# Mutating a nanobody against ribonuclease H

The target is ribonuclease H from Pseudomonadota: MTTEDRVEIYTDGACKGNPGPGGWGALMRYKGKEKELFGGERGTTNNRMEIMAVIRALAALNRPCKVVVYTDSQYVQKGISEWIHGWKARGWKTAAKEPVKNADLWQQLDAERNRHLDVEWRWVKGHAGHEFNERADQLANKGVESV

The starting nanobody, numbered sequentially along its chain, is: EVQLVESGGGVVQPGGSLRLSCAASGFRFRVYDMYWYRQAAGIERELIASISITGNTNYVDSVKGRFTISRDNSENTMYLQMNSLRAEDTGLYYCARENGIDIDPSGNLTKGLIYWGQGTLVTVSS

Structure prediction before any mutation:
Amino acid sequence: MTTEDRVEIYTDGACKGNPGPGGWGALMRYKGKEKELFGGERGTTNNRMEIMAVIRALAALNRPCKVVVYTDSQYVQKGISEWIHGWKARGWKTAAKEPVKNADLWQQLDAERNRHLDVEWRWVKGHAGHEFNERADQLANKGVESV
Amino acid sequence: EVQLVESGGGVVQPGGSLRLSCAASGFRFRVYDMYWYRQAAGIERELIASISITGNTNYVDSVKGRFTISRDNSENTMYLQMNSLRAEDTGLYYCARENGIDIDPSGNLTKGLIYWGQGTLVTVSS
Repeated sequence: MTTEDRVEIYTDGACKGNPGPGGWGALMRYKGKEKELFGGERGTTNNRMEIMAVIRALAALNRPCKVVVYTDSQYVQKGISEWIHGWKARGWKTAAKEPVKNADLWQQLDAERNRHLDVEWRWVKGHAGHEFNERADQLANKGVESV
Repeated sequence: EVQLVESGGGVVQPGGSLRLSCAASGFRFRVYDMYWYRQAAGIERELIASISITGNTNYVDSVKGRFTISRDNSENTMYLQMNSLRAEDTGLYYCARENGIDIDPSGNLTKGLIYWGQGTLVTVSS
């Protein structure tokens, strides 16, 4: 499967503590051209920053696009591929009727992915020499240092 | 079309308070960081406060502890509560939205435009 007609987005999140200073990073690529995005947040968690990176990258694109998102976050993977269906069906409550953790960010991510023409997800297992996800990690760390 | 409309400016005595509002329309307000700038006569606009999409705030030292930025995503509105006002706070106050990313016809990823309001005037005088 080719991704030549898609904006490629590589994301990572970082956080020192739980909670603590955190950062998110995204590398955006299209037809060999690049844009780097990053930011920081005080009093956050790694899982929140992993979701935030995807939200910020998708929101940054002013027009709806075809997109492919690369992340090594199992939390994002399971949320998008498994959990979100049940969360939406239950009004953003767990099966135990507790509020979904990070529901605020999950709702934003769902809205952003639905704004685009198509969002494909690629789950990267570890860093395995994947240069663009390593760059996204570096951007997330810049985000941590900016707070 | 993106619109930002500031209101709440006026004339106030030193030590007084004002609350500024920025009504936003034409974009998905909740997914953009928002900013307040001010411009005194004869100087460049300066960033004074920012608020992220999750409510994290930052302030320049000159307003820290006196000004509070906030946002209401359900009303697409940002606020600046200004307390303990000083003569040095006199100026034109603007809200601003962060830029996004455009893909130009050649395929380049470029920064979009920063959007500004028209400004609301705050005058602090005896």

Every structure and binding outcome here is a computational prediction rather than a measurement.

## Round 1: V31S+I103Q

Problem: Does V31S+I103Q favour binding or disfavour it?

Solution: It strongly disfavours predicted binding. The binder's V31, in CDR1, rests against target A59 and E112, and its I103, in CDR3, against target Y30. The variant cannot be placed reliably. Polar replacements may spoil these contacts, though neither mutation is tested alone. The starting design remains the parent sequence, on which the next round builds.

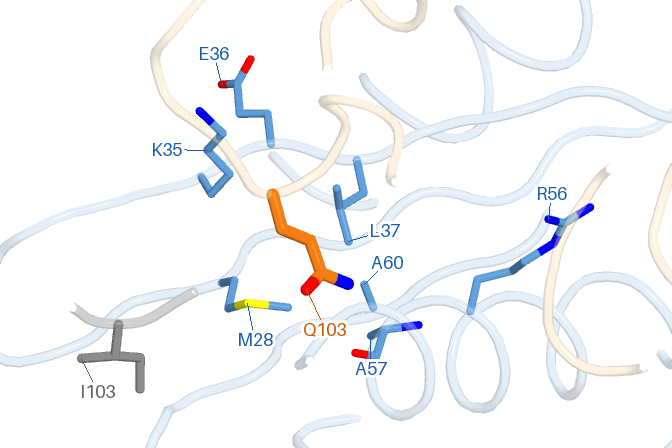
I103Q overlaid on the earlier pose near target M28, K35 and A60, with the old side chain gray, the new one orange and target residues blue. The close-ups each come from a single predicted structure, whose polar contacts are dashed; the text goes by what most predictions agree on, which may be fewer bonds.

## Round 2: N56R

Problem: Should N56R be considered a gain-of-binding variant?

Solution: No, it is predicted to lose binding heavily and is dropped. The binder's N56, in CDR2, hydrogen-bonds to target E41, whereas the variant has no dependable pose. Arginine might pair with E41, but its length or repulsion from target R42 may outweigh that.

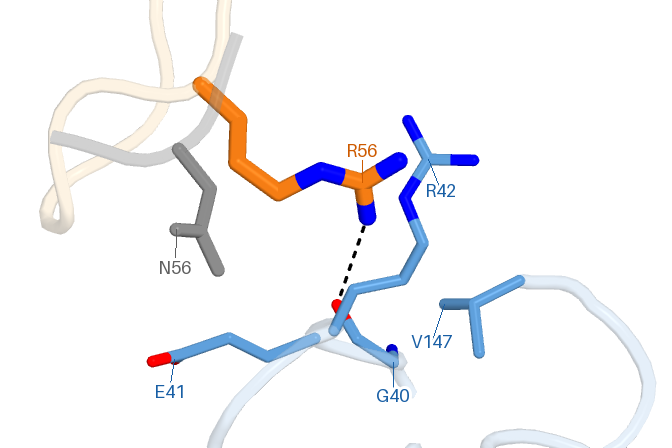
N56R beside target G40, E41 and R42.

## Round 3: D33S+I103W

Problem: Does D33S+I103W sacrifice binding strength?

Solution: Yes, much predicted strength is sacrificed, so the parent sequence stays. Serine cannot form the salt bridge between binder D33 and target R56, and tryptophan may be too bulky where I103 meets target Y30. No trustworthy pose emerges, and either mutation could be responsible.

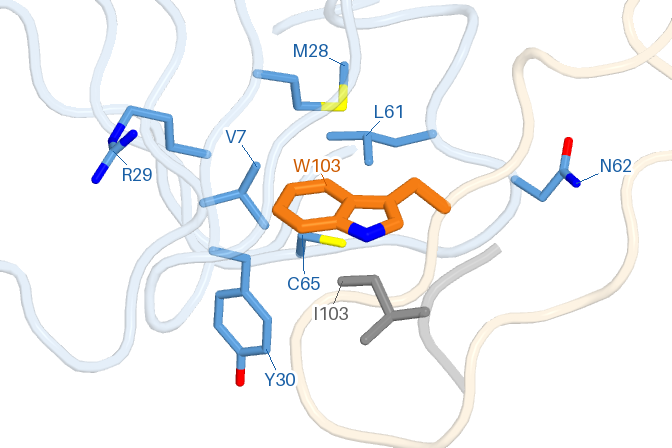
I103W overlaid on the earlier pose near target M28, Y30 and L61.

## Round 4: T54G+N56E

Problem: After T54G+N56E, does the nanobody bind more or less avidly?

Solution: Less avidly, the prediction suggests, and the pair is discarded. In CDR2, glycine gives up T54's hydrogen bond to target E41 and may loosen the loop. Binder E56 still lies against E41 but hydrogen-bonds to the backbone of target R42 instead.

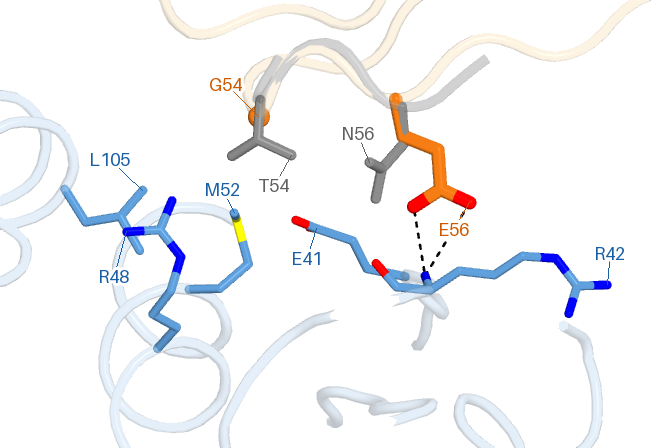
T54G+N56E with target E41, R42, R48 and M52.

## Round 5: Y32H+N56E

Problem: Is Y32H+N56E a gain or a loss for binding, in your view?

Solution: It is a predicted gain and becomes the parent sequence. Binder E56 forms a salt bridge with target R42 and bonds to its backbone, despite the like charge of nearby E41. Binder H32 only grazes target A59, while binder R97 gains a hydrogen bond to target N62. Since round 4 also includes N56E, the accompanying mutation appears to matter.

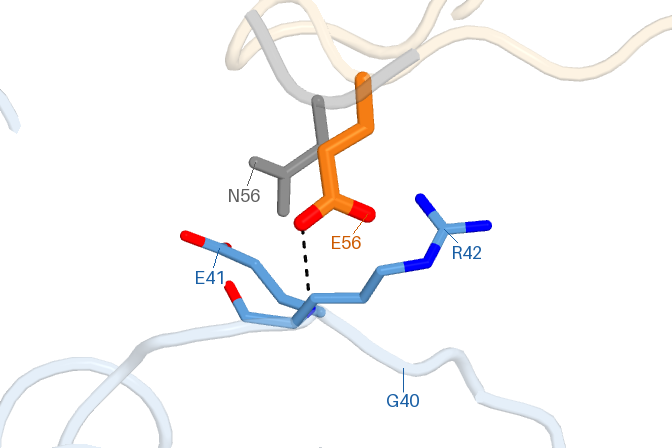
N56E beside target G40, E41 and R42.

## Round 6: T110Y

Problem: Does T110Y favour binding or disfavour it?

Solution: Neither, by prediction, and it is not kept. Both threonine and tyrosine at this CDR3 position merely brush target K35, so the larger ring seems to add nothing.

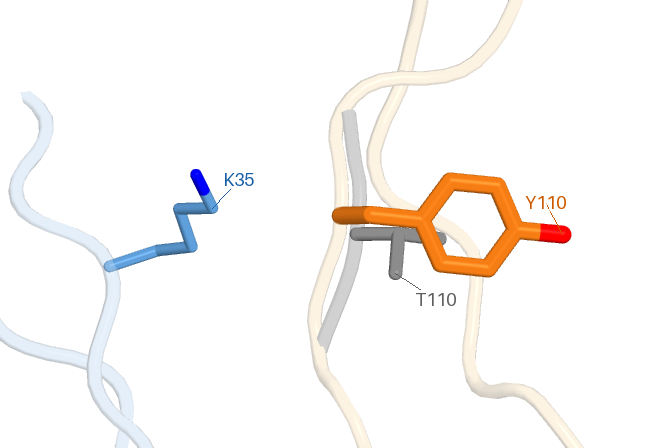
T110Y near target K35.

## Round 7: R30S

Problem: Should R30S be considered a gain-of-binding variant?

Solution: Yes, it gains predicted binding and joins the parent sequence. Binder R30 hardly reaches target Q108, whereas S30 forms a backbone hydrogen bond with it. Binder R28 and V31 also gain contact with target A111 and I55, respectively. A smaller residue may let CDR1 settle closer to these helices.

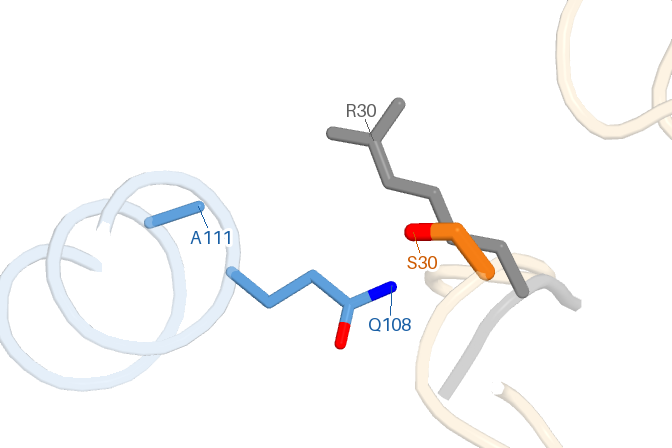
R30S with target Q108 and A111.

## Round 8: R28I

Problem: Does R28I sacrifice binding strength?

Solution: No, predicted strength improves greatly, and the mutation is kept. Binder R28 touches target A111 and forms a salt bridge with E112. I28 gives up that bridge but nestles against A111, E112 and R115, while binder I53 gains a backbone hydrogen bond to target Q108. Some CDR3 packing is lost. Isoleucine probably suits the nonpolar parts of these helical side chains, and it brings no positive charge near target R115.

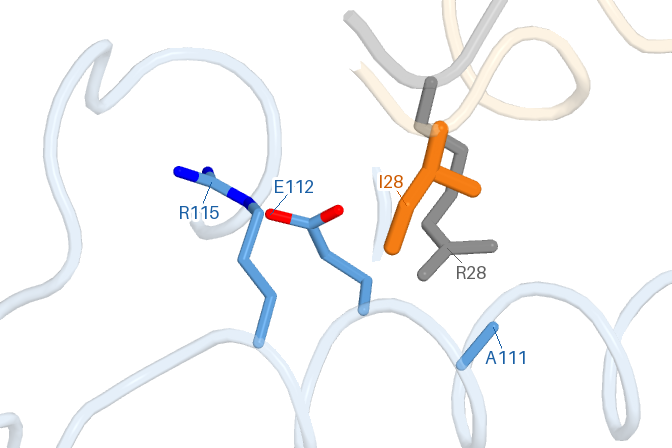
R28I with target A111, E112 and R115.

## Round 9: H32Y+I101V

Problem: After H32Y+I101V, does the nanobody bind more or less avidly?

Solution: Far less avidly, as modelled, so the parent sequence stands. In CDR3, V101 retains the backbone hydrogen bonds to target A60 and N62 but loses isoleucine's packing against K35 and L37. Binder Y32 adds a hydrogen bond to the backbone of target A59, and CDR2 regains contacts. The shorter valine is therefore the likelier cause, although it is not tested alone.

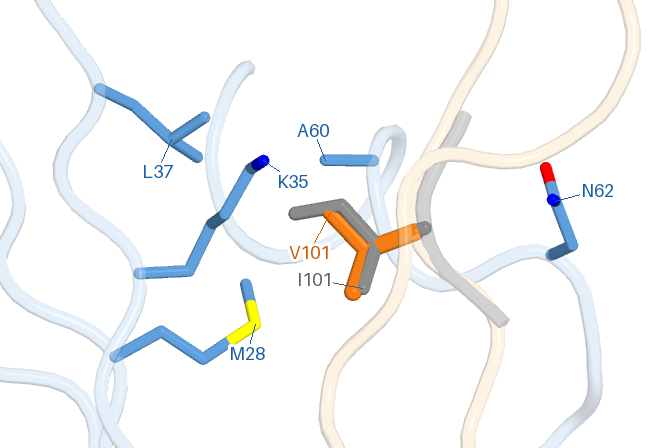
I101V among target M28, K35, L37, A60 and N62.

## Round 10: G107D

Problem: Would you call G107D a gain or a loss for binding?

Solution: Seemingly neither; the prediction is a wash, and G107 stays. Glycine at this CDR3 position only skims the target, while aspartate leans on target Y30 and forms a salt bridge with K31. The cost of taking charged groups out of water may cancel the benefit.

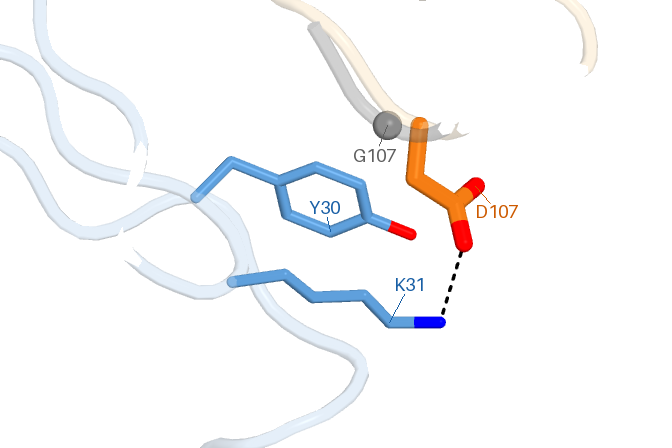
G107D beside target Y30 and K31.

## Round 11: S106D

Problem: Does S106D favour binding or disfavour it?

Solution: Neither, according to the model, so it is left out. Binder S106 scarcely meets target K33, and D106 makes a backbone hydrogen bond to it, apparently too little to matter.

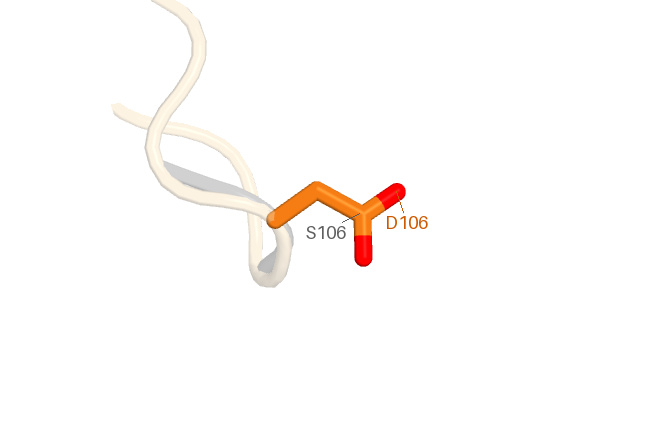
S106D, with no target residue close enough to draw.

## Round 12: L109W

Problem: Should L109W be considered a gain-of-binding variant?

Solution: No, its predicted effect is neutral, and leucine remains. Binder L109 lies across target strand residues M28, R29, Y30, E34 and K35. Tryptophan also reaches K33 and L61 and bonds to the K33 backbone, but binder I101 loses contact with target M28. The ring may simply trade one contact for others.

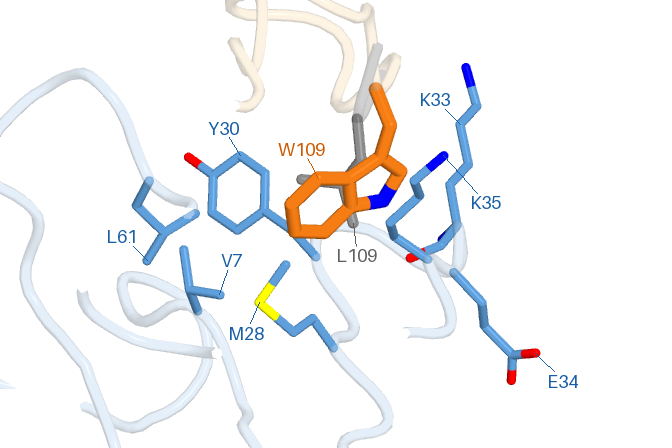
L109W among target M28, Y30, K33, K35 and L61.

## Round 13: V31T+T110V

Problem: Does V31T+T110V sacrifice binding strength?

Solution: No, computed strength improves, and both enter the parent sequence. Binder T31 keeps valine's packing against target I55, Q108 and E112, loses A59, and adds a hydrogen bond to E112. Binder V110 only grazes target K35, and binder D102 regains packing against target N62. Threonine's valine-like shape with an added hydroxyl is a plausible explanation, but the two mutations are not separated.

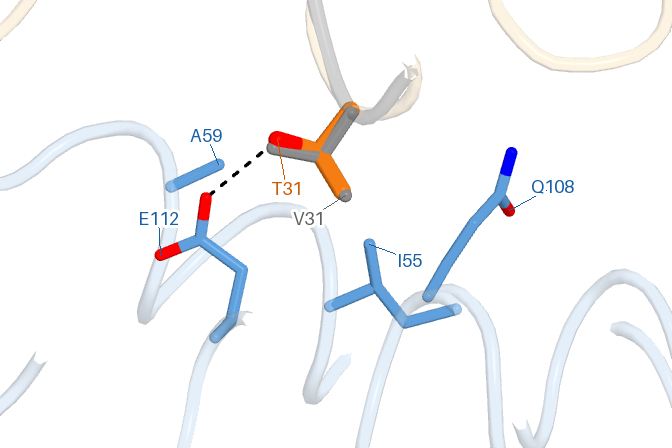
V31T with target I55, A59, Q108 and E112.

## Round 14: G107W+L109K

Problem: After G107W+L109K, does the nanobody bind more or less avidly?

Solution: Less avidly, by prediction, and neither is kept. Neither new residue holds a stable contact, so leucine's packing across the target strands disappears. Binder I101 also loses target L37, and binder N108 its hydrogen bond to target K33. Lysine may be unwelcome near target K33 and K35, or tryptophan may distort the loop.

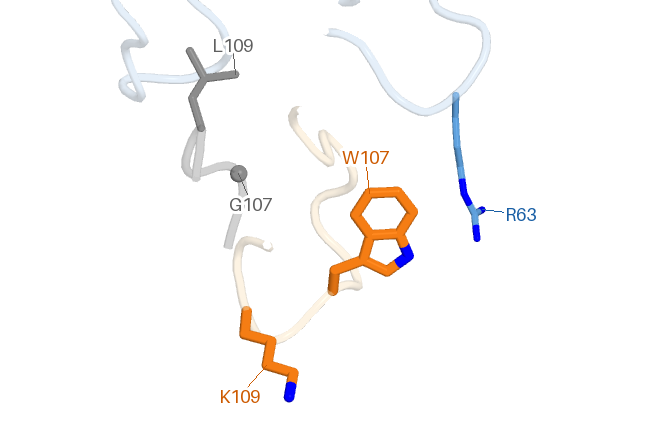
G107W+L109K near target R63, with the old binder overlaid on the new pose.

## Round 15: I28F

Problem: In your view, is I28F a gain or a loss for binding?

Solution: It is a large predicted loss, and I28 stays. Binder F28 still touches target A111 and R115 but loses E112. A flat ring probably fits this helix surface less well than branched isoleucine.

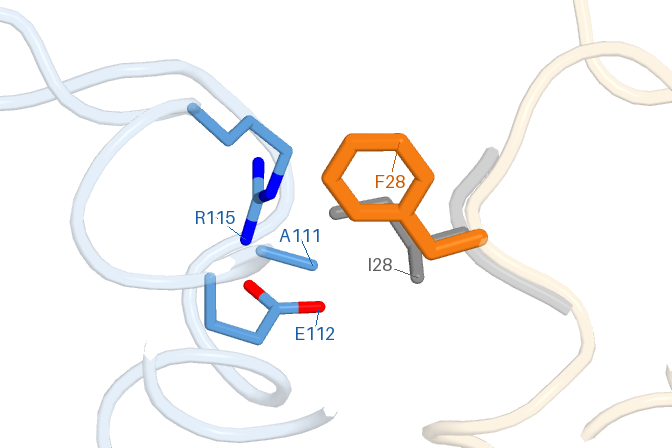
I28F with target A111, E112 and R115.

## What the target wants

The best design carries R28I+R30S+V31T+Y32H+N56E+T110V. Its interface is modelled with confidence, and it is predicted to bind far better than the start.

Its sequence is: EVQLVESGGGVVQPGGSLRLSCAASGFIFSTHDMYWYRQAAGIERELIASISITGETNYVDSVKGRFTISRDNSENTMYLQMNSLRAEDTGLYYCARENGIDIDPSGNLVKGLIYWGQGTLVTVSS

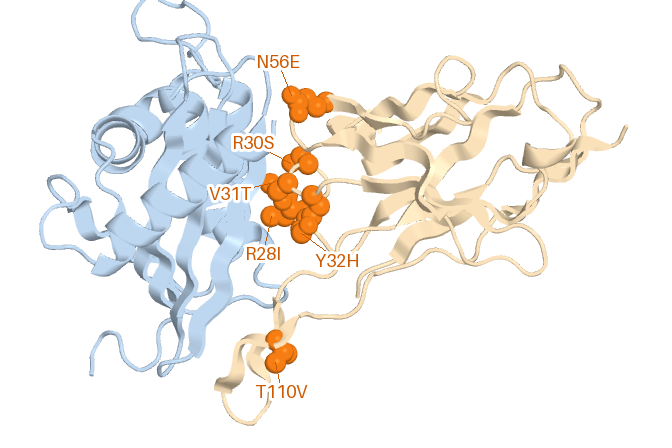
The final complex, with the target pale blue, the binder pale orange and side chains that differ from the start as orange spheres.

Against the target's helices, the predictions favour compact CDR1 residues: isoleucine at 28 beside target A111, E112 and R115, and serine at 30 beside Q108. Binder T31 and H32 also belong to favoured variants, though each arrives with another mutation. Acidic D33 keeps its salt bridge to target R56.

In CDR2, the best design packs hydrophobic I53 against target M52, R56 and Q108 and retains T54. Glutamate is acceptable at 56, although its bridge to target R42 is absent from the final model. In CDR3, the predictions favour keeping hydrophobic I101, I103 and L109 against the target strands, with R97, D102 and the I101 backbone bonding to target N62. Extra contacts from binder positions 106, 107 and 109 bring no predicted gain.

The clearest things to avoid in the binder are arginine or phenylalanine at 28 and arginine at 30 or 56. Paired mutations also caution against shortening I101, removing D33's charge, placing glycine at 54 or putting lysine at 109.